The target was a heavy metal transporter from Pseudomonadota, possibly a single domain of it.

Target sequence: MTTFNVNDMTCGHCQKVISQAFATQLPQAVVTIDLAKHQVTVEGVTAEQAQEVIKEEGYTPELAV

Starting nanobody, numbered sequentially along the chain: QVQLQESGGGLVQAGGSLRLSCAASGSISSRKTMGWYRQAPGKQRELVAAIYSSGRIIYANSVKGRFTISRDNAANTVYLQMNSLKPEDTAVYYCNVRERLSKGYADDYWGQGTQVTVSS

Predicted structure:
Amino acid sequence: MTTFNVNDMTCGHCQKVISQAFATQLPQAVVTIDLAKHQVTVEGVTAEQAQEVIKEEGYTPELAV
Amino acid sequence: QVQLQESGGGLVQAGGSLRLSCAASGSISSRKTMGWYRQAPGKQRELVAAIYSSGRIIYANSVKGRFTISRDNAANTVYLQMNSLKPEDTAVYYCNVRERLSKGYADDYWGQGTQVTVSS
């Protein structure tokens, strides 16, 4: 289970895009998005895989402490 | 506008190989993702393989070790080498080019599809 801070994910469209990207590219991943906290939590895939999916949509993920 | 032309599909016996090609024409930025999706009858379209704009490659688990994606950036062409083909690989294979416009906005371009049929 890996949580990313995605501070440039600021709107419902951003959330939809990131959610859809995981559904398309890593369908085995379990994804929870908290738009208010700007966080994406991912299970079932590696942190590297999840990070690359978020980056490919144009967002800037940082591993949360 | 981007036009995509797939080729290389066909009928092959199980264990055989095919190589798909997709040539993109028109104006394309260097910030693009190229890849292959497939759709079998009665199923949803699924990712097979993609090369991200960074050069990183992903494969669906079902094809890892059997399929190889590559591209020729000078020719705007992406290839899918399919080895050790199985009947479950039977599907229409679609070429996809995705061009990033801004955060959360991209243009997707799709080919018409090429049929791959793997007989037992």

Every structure here was predicted, and every verdict on binding was computed from those models rather than measured.

The S102A variant, altered in the binder's CDR3, was predicted to keep about the affinity of the starting design. That design had no reliable bound pose, so the serine had no contacts to compare. The alanine only grazed the target's E57, and the starting design remained the baseline.

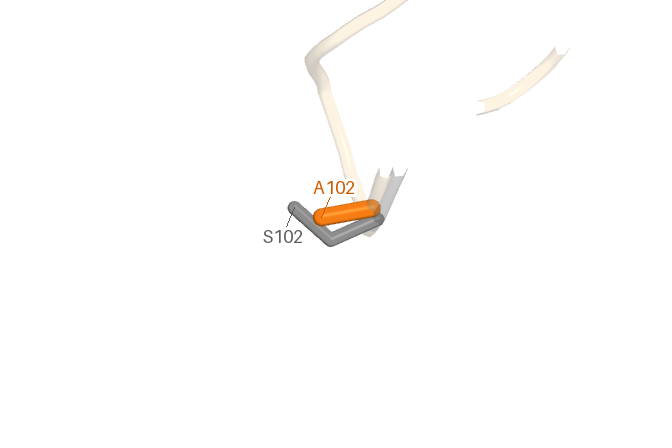
S102A, with no target residue near enough to draw; close-ups show the old side chain in gray, the new in orange and target residues in blue. Here and below, any dashes link polar atoms that lie close in one sampled model; the discussion ignores those that don't recur across predictions.

Y52N, in CDR2, was computed to be unfavorable for binding. It replaced a broad aromatic ring with a small amide, but neither design could be placed on the target with confidence, so contacts could not explain the result. The tyrosine stayed.

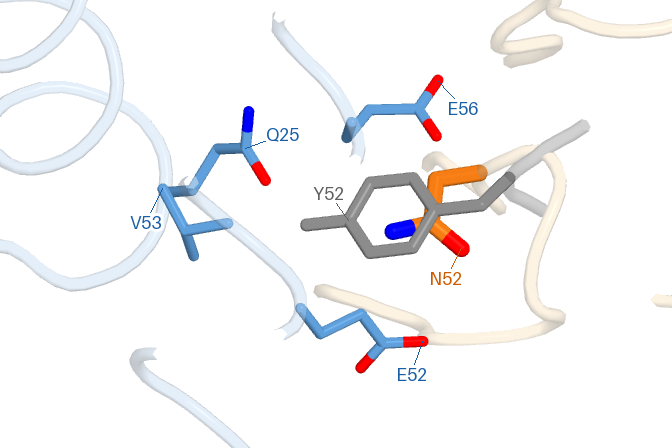
Y52N beside target residues Q25, E52, V53 and E56.

As I read the prediction, T33S in CDR1 was a gain for binding. Where the threonine design had lacked a dependable pose, the serine hydrogen-bonded to E56 in a target helix. Serine keeps the hydroxyl and sheds a methyl group, which may have made the carboxylate easier to reach. This variant became the baseline.

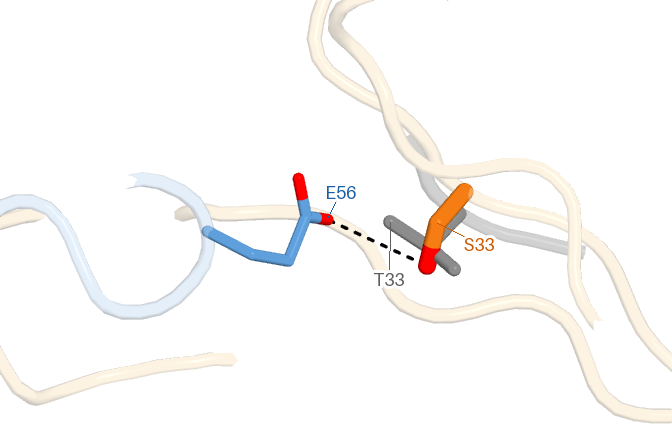
T33S with the target's E56.

The R100K variant, in CDR3, was a worse predicted binder than the baseline. The arginine had lain against the target's E57, formed a salt bridge with it and hydrogen-bonded to the backbone of E56 and E57. With lysine, the pose became uncertain. Both are positive, so arginine's flat, donor-rich guanidinium group probably offered something beyond charge. It was retained.

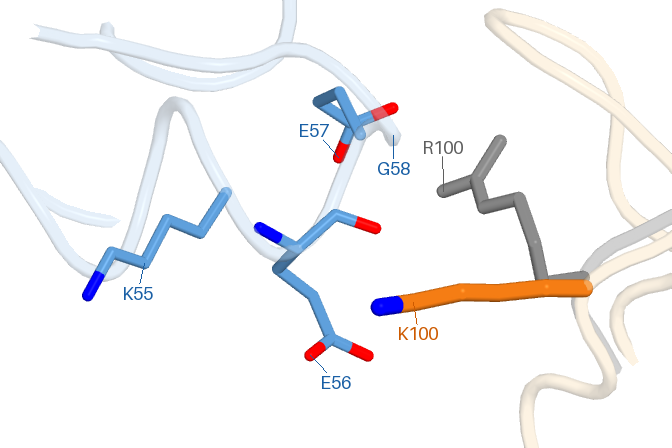
R100K near target residues K55, E56, E57 and G58.

For I58L, in CDR2, the modelled affinity held roughly steady. Isoleucine had rested against L26 in a target loop, and leucine touched both L26 and Q25. These similar hydrophobic side chains seemed interchangeable here, and the baseline was unchanged.

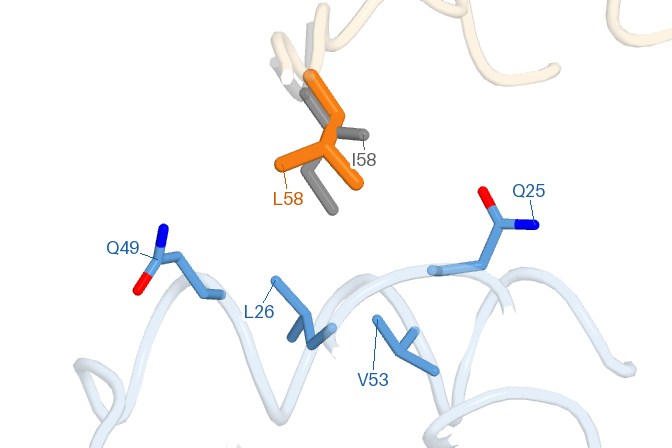
I58L among target residues Q25, L26, Q49 and V53.

The Y52S variant was predicted to lose affinity for the target. In the baseline, the tyrosine lay against the target's helical residues E52 and E56, whereas the serine design had no trustworthy pose. Serine, like asparagine earlier, was probably too small to cover that surface. The mutation was discarded.

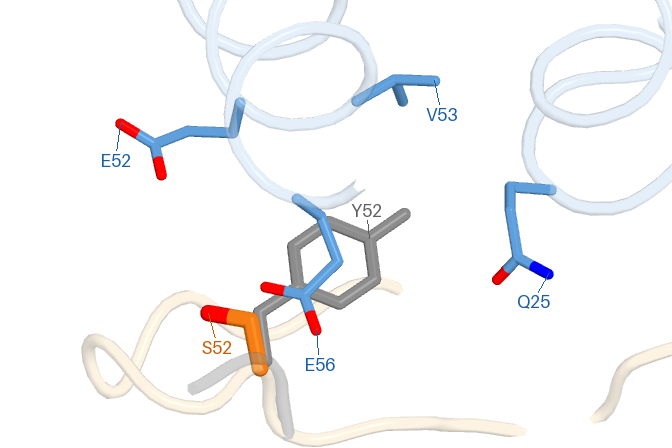
Y52S laid onto the earlier design's pose, with target residues Q25, E52, V53 and E56.

S53I, in CDR2, came out as favorable in the prediction. The serine had hydrogen-bonded to the target's E56 through both backbone and side chain. Isoleucine kept the backbone bond and replaced the other with packing against E56, while the binder's I58 gained contact with the target's Q25. Glutamate has a nonpolar stem as well as a charged tip, and covering that stem may have been worth more than an exposed hydrogen bond. S53I joined T33S in the baseline.

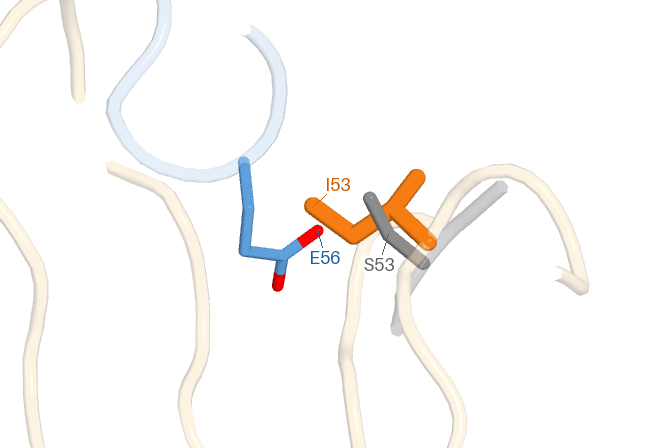
S53I with the target's E56.

By my reading of the model, G104D in CDR3 was a large loss for binding. The glycine's backbone had hydrogen-bonded to the target's H13 and to the backbone of E57. With aspartate, no convincing pose remained. A side chain may have crowded this close approach, and a negative charge near E57 could have added to the trouble. Glycine was kept.

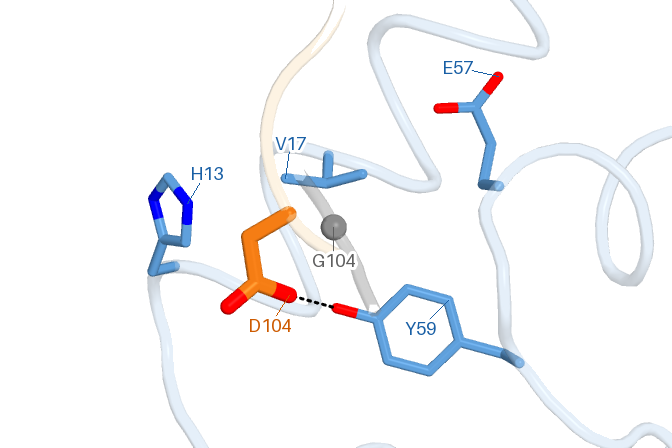
G104D with target residues H13, V17, E57 and Y59.

The G104S variant was a worse predicted binder than the baseline. Serine preserved the backbone bond to the target's E57 and added a hydrogen bond to Y59, but lost the bond to H13. Farther away, the binder's framework residue Y37 lost its hydrogen bond to the target's Q25, and binder I58 came away from Q25 and L26. Even a small, neutral side chain seemed to shift the fit, and it was not adopted.

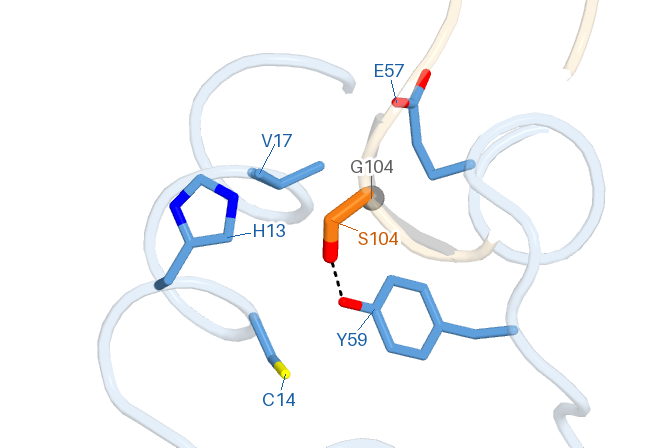
G104S with target residues H13, C14, V17, E57 and Y59.

With R56K, in CDR2, the computed affinity improved greatly. Arginine had only leaned on the target's E52. Lysine kept that contact and formed a salt bridge with E48, a turn earlier in the same helix, perhaps because its slimmer tip suited the spacing. The binder's I58 lost touch with the target's Q25 and L26, which suggested that those contacts were dispensable. The baseline now carried T33S/S53I/R56K.

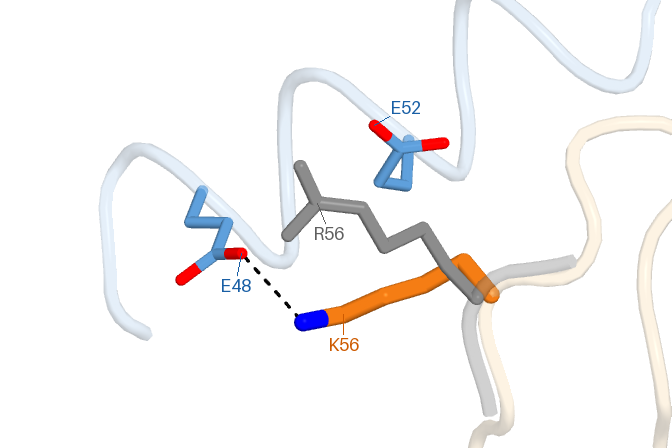
R56K with the target's E48 and E52.

Tried on this baseline, the G104S variant was predicted to lose a great deal of affinity. Serine again kept the backbone bond to the target's E57 and bonded to Y59, and this time it also touched V17, while binder Y37 met the target's T24. However, the H13 bond disappeared again, and binder I53 stopped packing against the target's E56. The added contacts apparently could not make up for the disturbed fit, so glycine stayed.

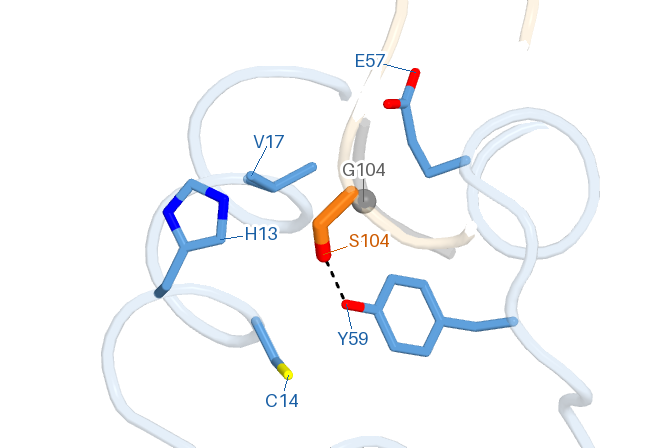
G104S in the R56K background, with target residues H13, C14, V17, E57 and Y59.

R100K, repeated in the same background, was computed to be strongly unfavorable. Lysine maintained the salt bridge to the target's E57 and the hydrogen bond to the E56 backbone. It lacked arginine's bond to the E57 backbone and its packing against that residue. This supported the inference that the shape and reach of the guanidinium group mattered, and R100 was kept.

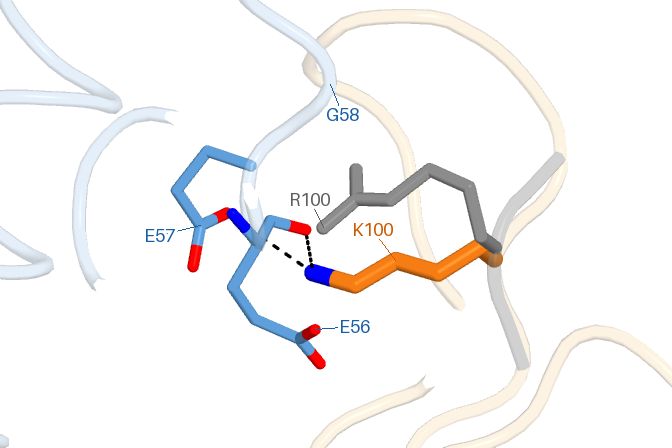
R100K in the R56K background, with target residues E56, E57 and G58.

I read G104E as a large predicted loss for binding. Glutamate pressed against the target's H13, but glycine's backbone bonds to H13 and E57 were gone, and the neighboring binder residue Y105 lost contact with H13. Binder Y37 also traded its bond to the target's Q25 for a contact with T24. The long acidic side chain seemed to dislodge the loop, and it was dropped.

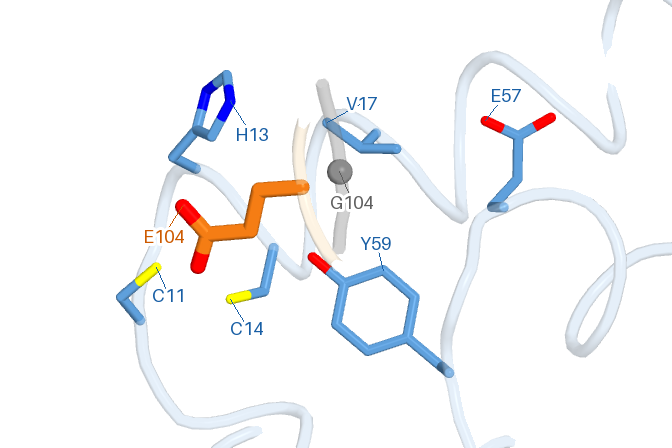
G104E with target residues C11, H13, C14, V17, E57 and Y59.

The Y52F variant was a far worse predicted binder than the baseline. Tyrosine had lain across the target's E52, V53 and E56 while hydrogen-bonding to Q25. Phenylalanine touched all of these but could not form the bond, and binder Y37 lost its own bond to Q25. Because only a hydroxyl was removed, that group probably helped organize the interface around Q25. Tyrosine was retained.

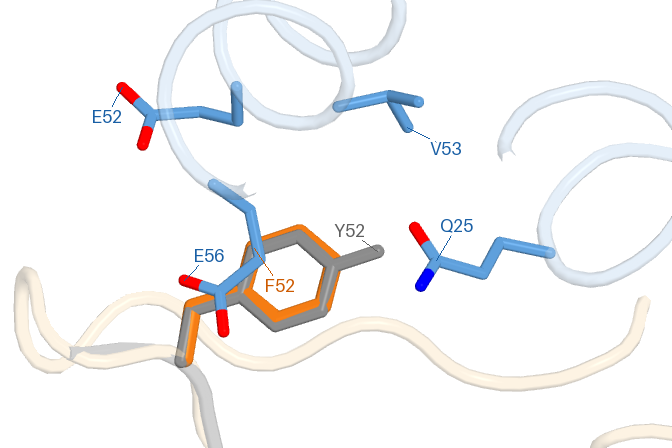
Y52F with target residues Q25, E52, V53 and E56.

For Y52T, the modelled affinity declined sharply. Threonine hydrogen-bonded to the target's E52 and touched E56, but reached neither V53 nor Q25, and the bond from binder Y37 to Q25 was lost again. A hydroxyl on a short side chain seemed no substitute for one held out on a ring. The baseline stood.

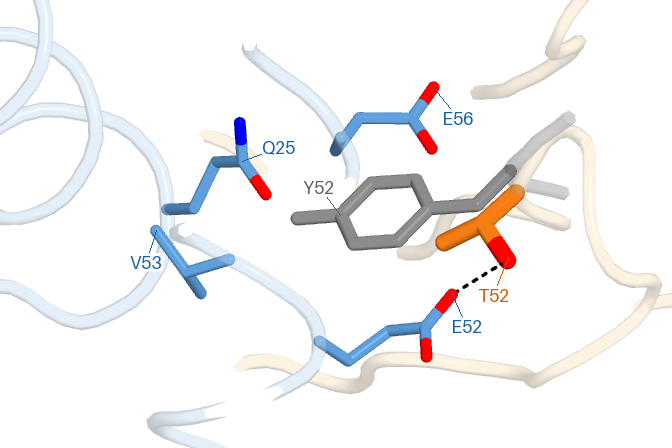
Y52T with target residues Q25, E52, V53 and E56.

The K56N variant was predicted to lose much of the baseline's affinity. Asparagine stayed against the target's E52 and hydrogen-bonded to it, but the salt bridge to E48 vanished. Since arginine had also missed E48, this position appeared to need a positive charge placed where lysine put it. Lysine stayed.

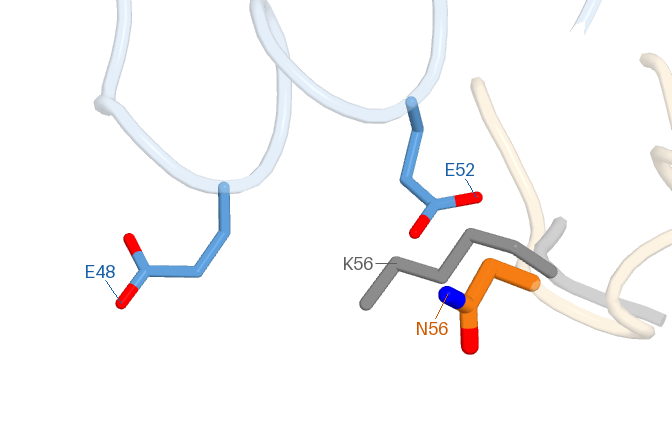
K56N with the target's E48 and E52.

G104N was strongly unfavorable in the prediction. Asparagine touched the target's H13 and hydrogen-bonded to Y59, but glycine's backbone bonds were lost. Binder R100 also gave up its bond to the target's E57 backbone, and binder Y105 left H13. Asparagine is neutral, so charge alone was unlikely to explain the losses at this position. The mutation was rejected.

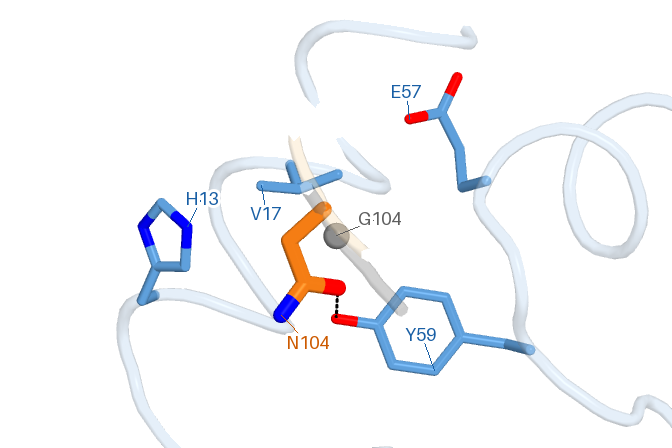
G104N with target residues H13, V17, E57 and Y59.

As I read the model, G104I was a large loss for binding. Isoleucine made no consistent target contact in place of glycine's backbone bonds. The binder also lost the bond from Y37 to target Q25, the packing of I53 against target E56 and the bond from R100 to the target's E57 backbone. Acidic, polar and hydrophobic replacements had all fared worse, suggesting that the loop needed glycine's small size or backbone freedom. Glycine remained.

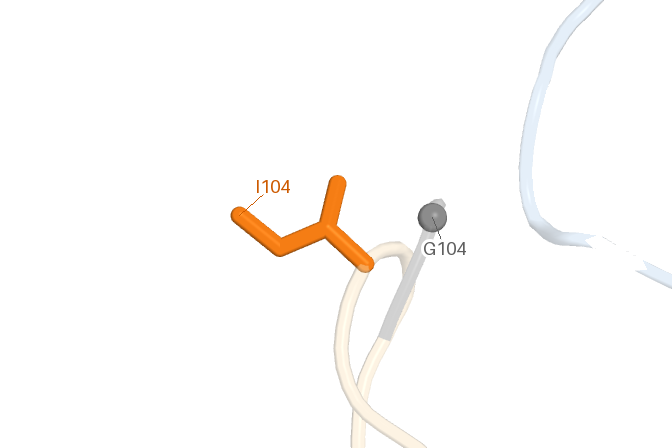
G104I, with the old binder laid onto the new pose and no target residue near enough to draw.

The best design overall was T33S/S53I/R56K, predicted to bind far better than the start, with an interface modelled at moderate confidence.

Final sequence: QVQLQESGGGLVQAGGSLRLSCAASGSISSRKSMGWYRQAPGKQRELVAAIYISGKIIYANSVKGRFTISRDNAANTVYLQMNSLKPEDTAVYYCNVRERLSKGYADDYWGQGTQVTVSS

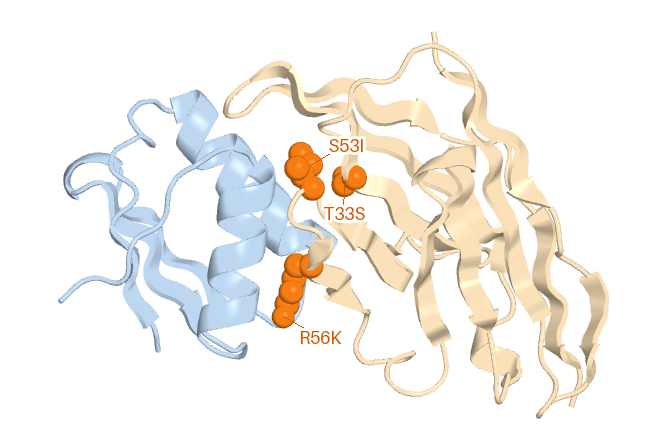
The whole final complex, with the target in pale blue, the binder in pale orange and side chains that differ from the start as orange spheres.

The predictions favored a binder fitted closely to the target's acidic helical face of E48, E52, E56 and E57. They favored lysine at binder position 56 to reach E48, and arginine at 100 to grip E57 and the nearby backbone. Around the target's E56, they favored a small hydroxyl at binder position 33 and a hydrophobic isoleucine at 53. Position 52 did best with tyrosine, whose ring covered the helix while its hydroxyl reached the target's Q25, and position 104 with glycine, whose backbone met H13 and E57.

Other binder residues supported the model without being varied. Y37 and L47 met the target's Q25, S54 bonded to E52, R98 and K103 formed salt bridges with E57 and D8 respectively, and Y105 rested against H13. The conservative changes at binder positions 58 and 102 made little predicted difference. The predictions argued against adding a side chain at 104, removing the ring or hydroxyl at 52, neutralizing 56, or treating lysine and arginine as interchangeable.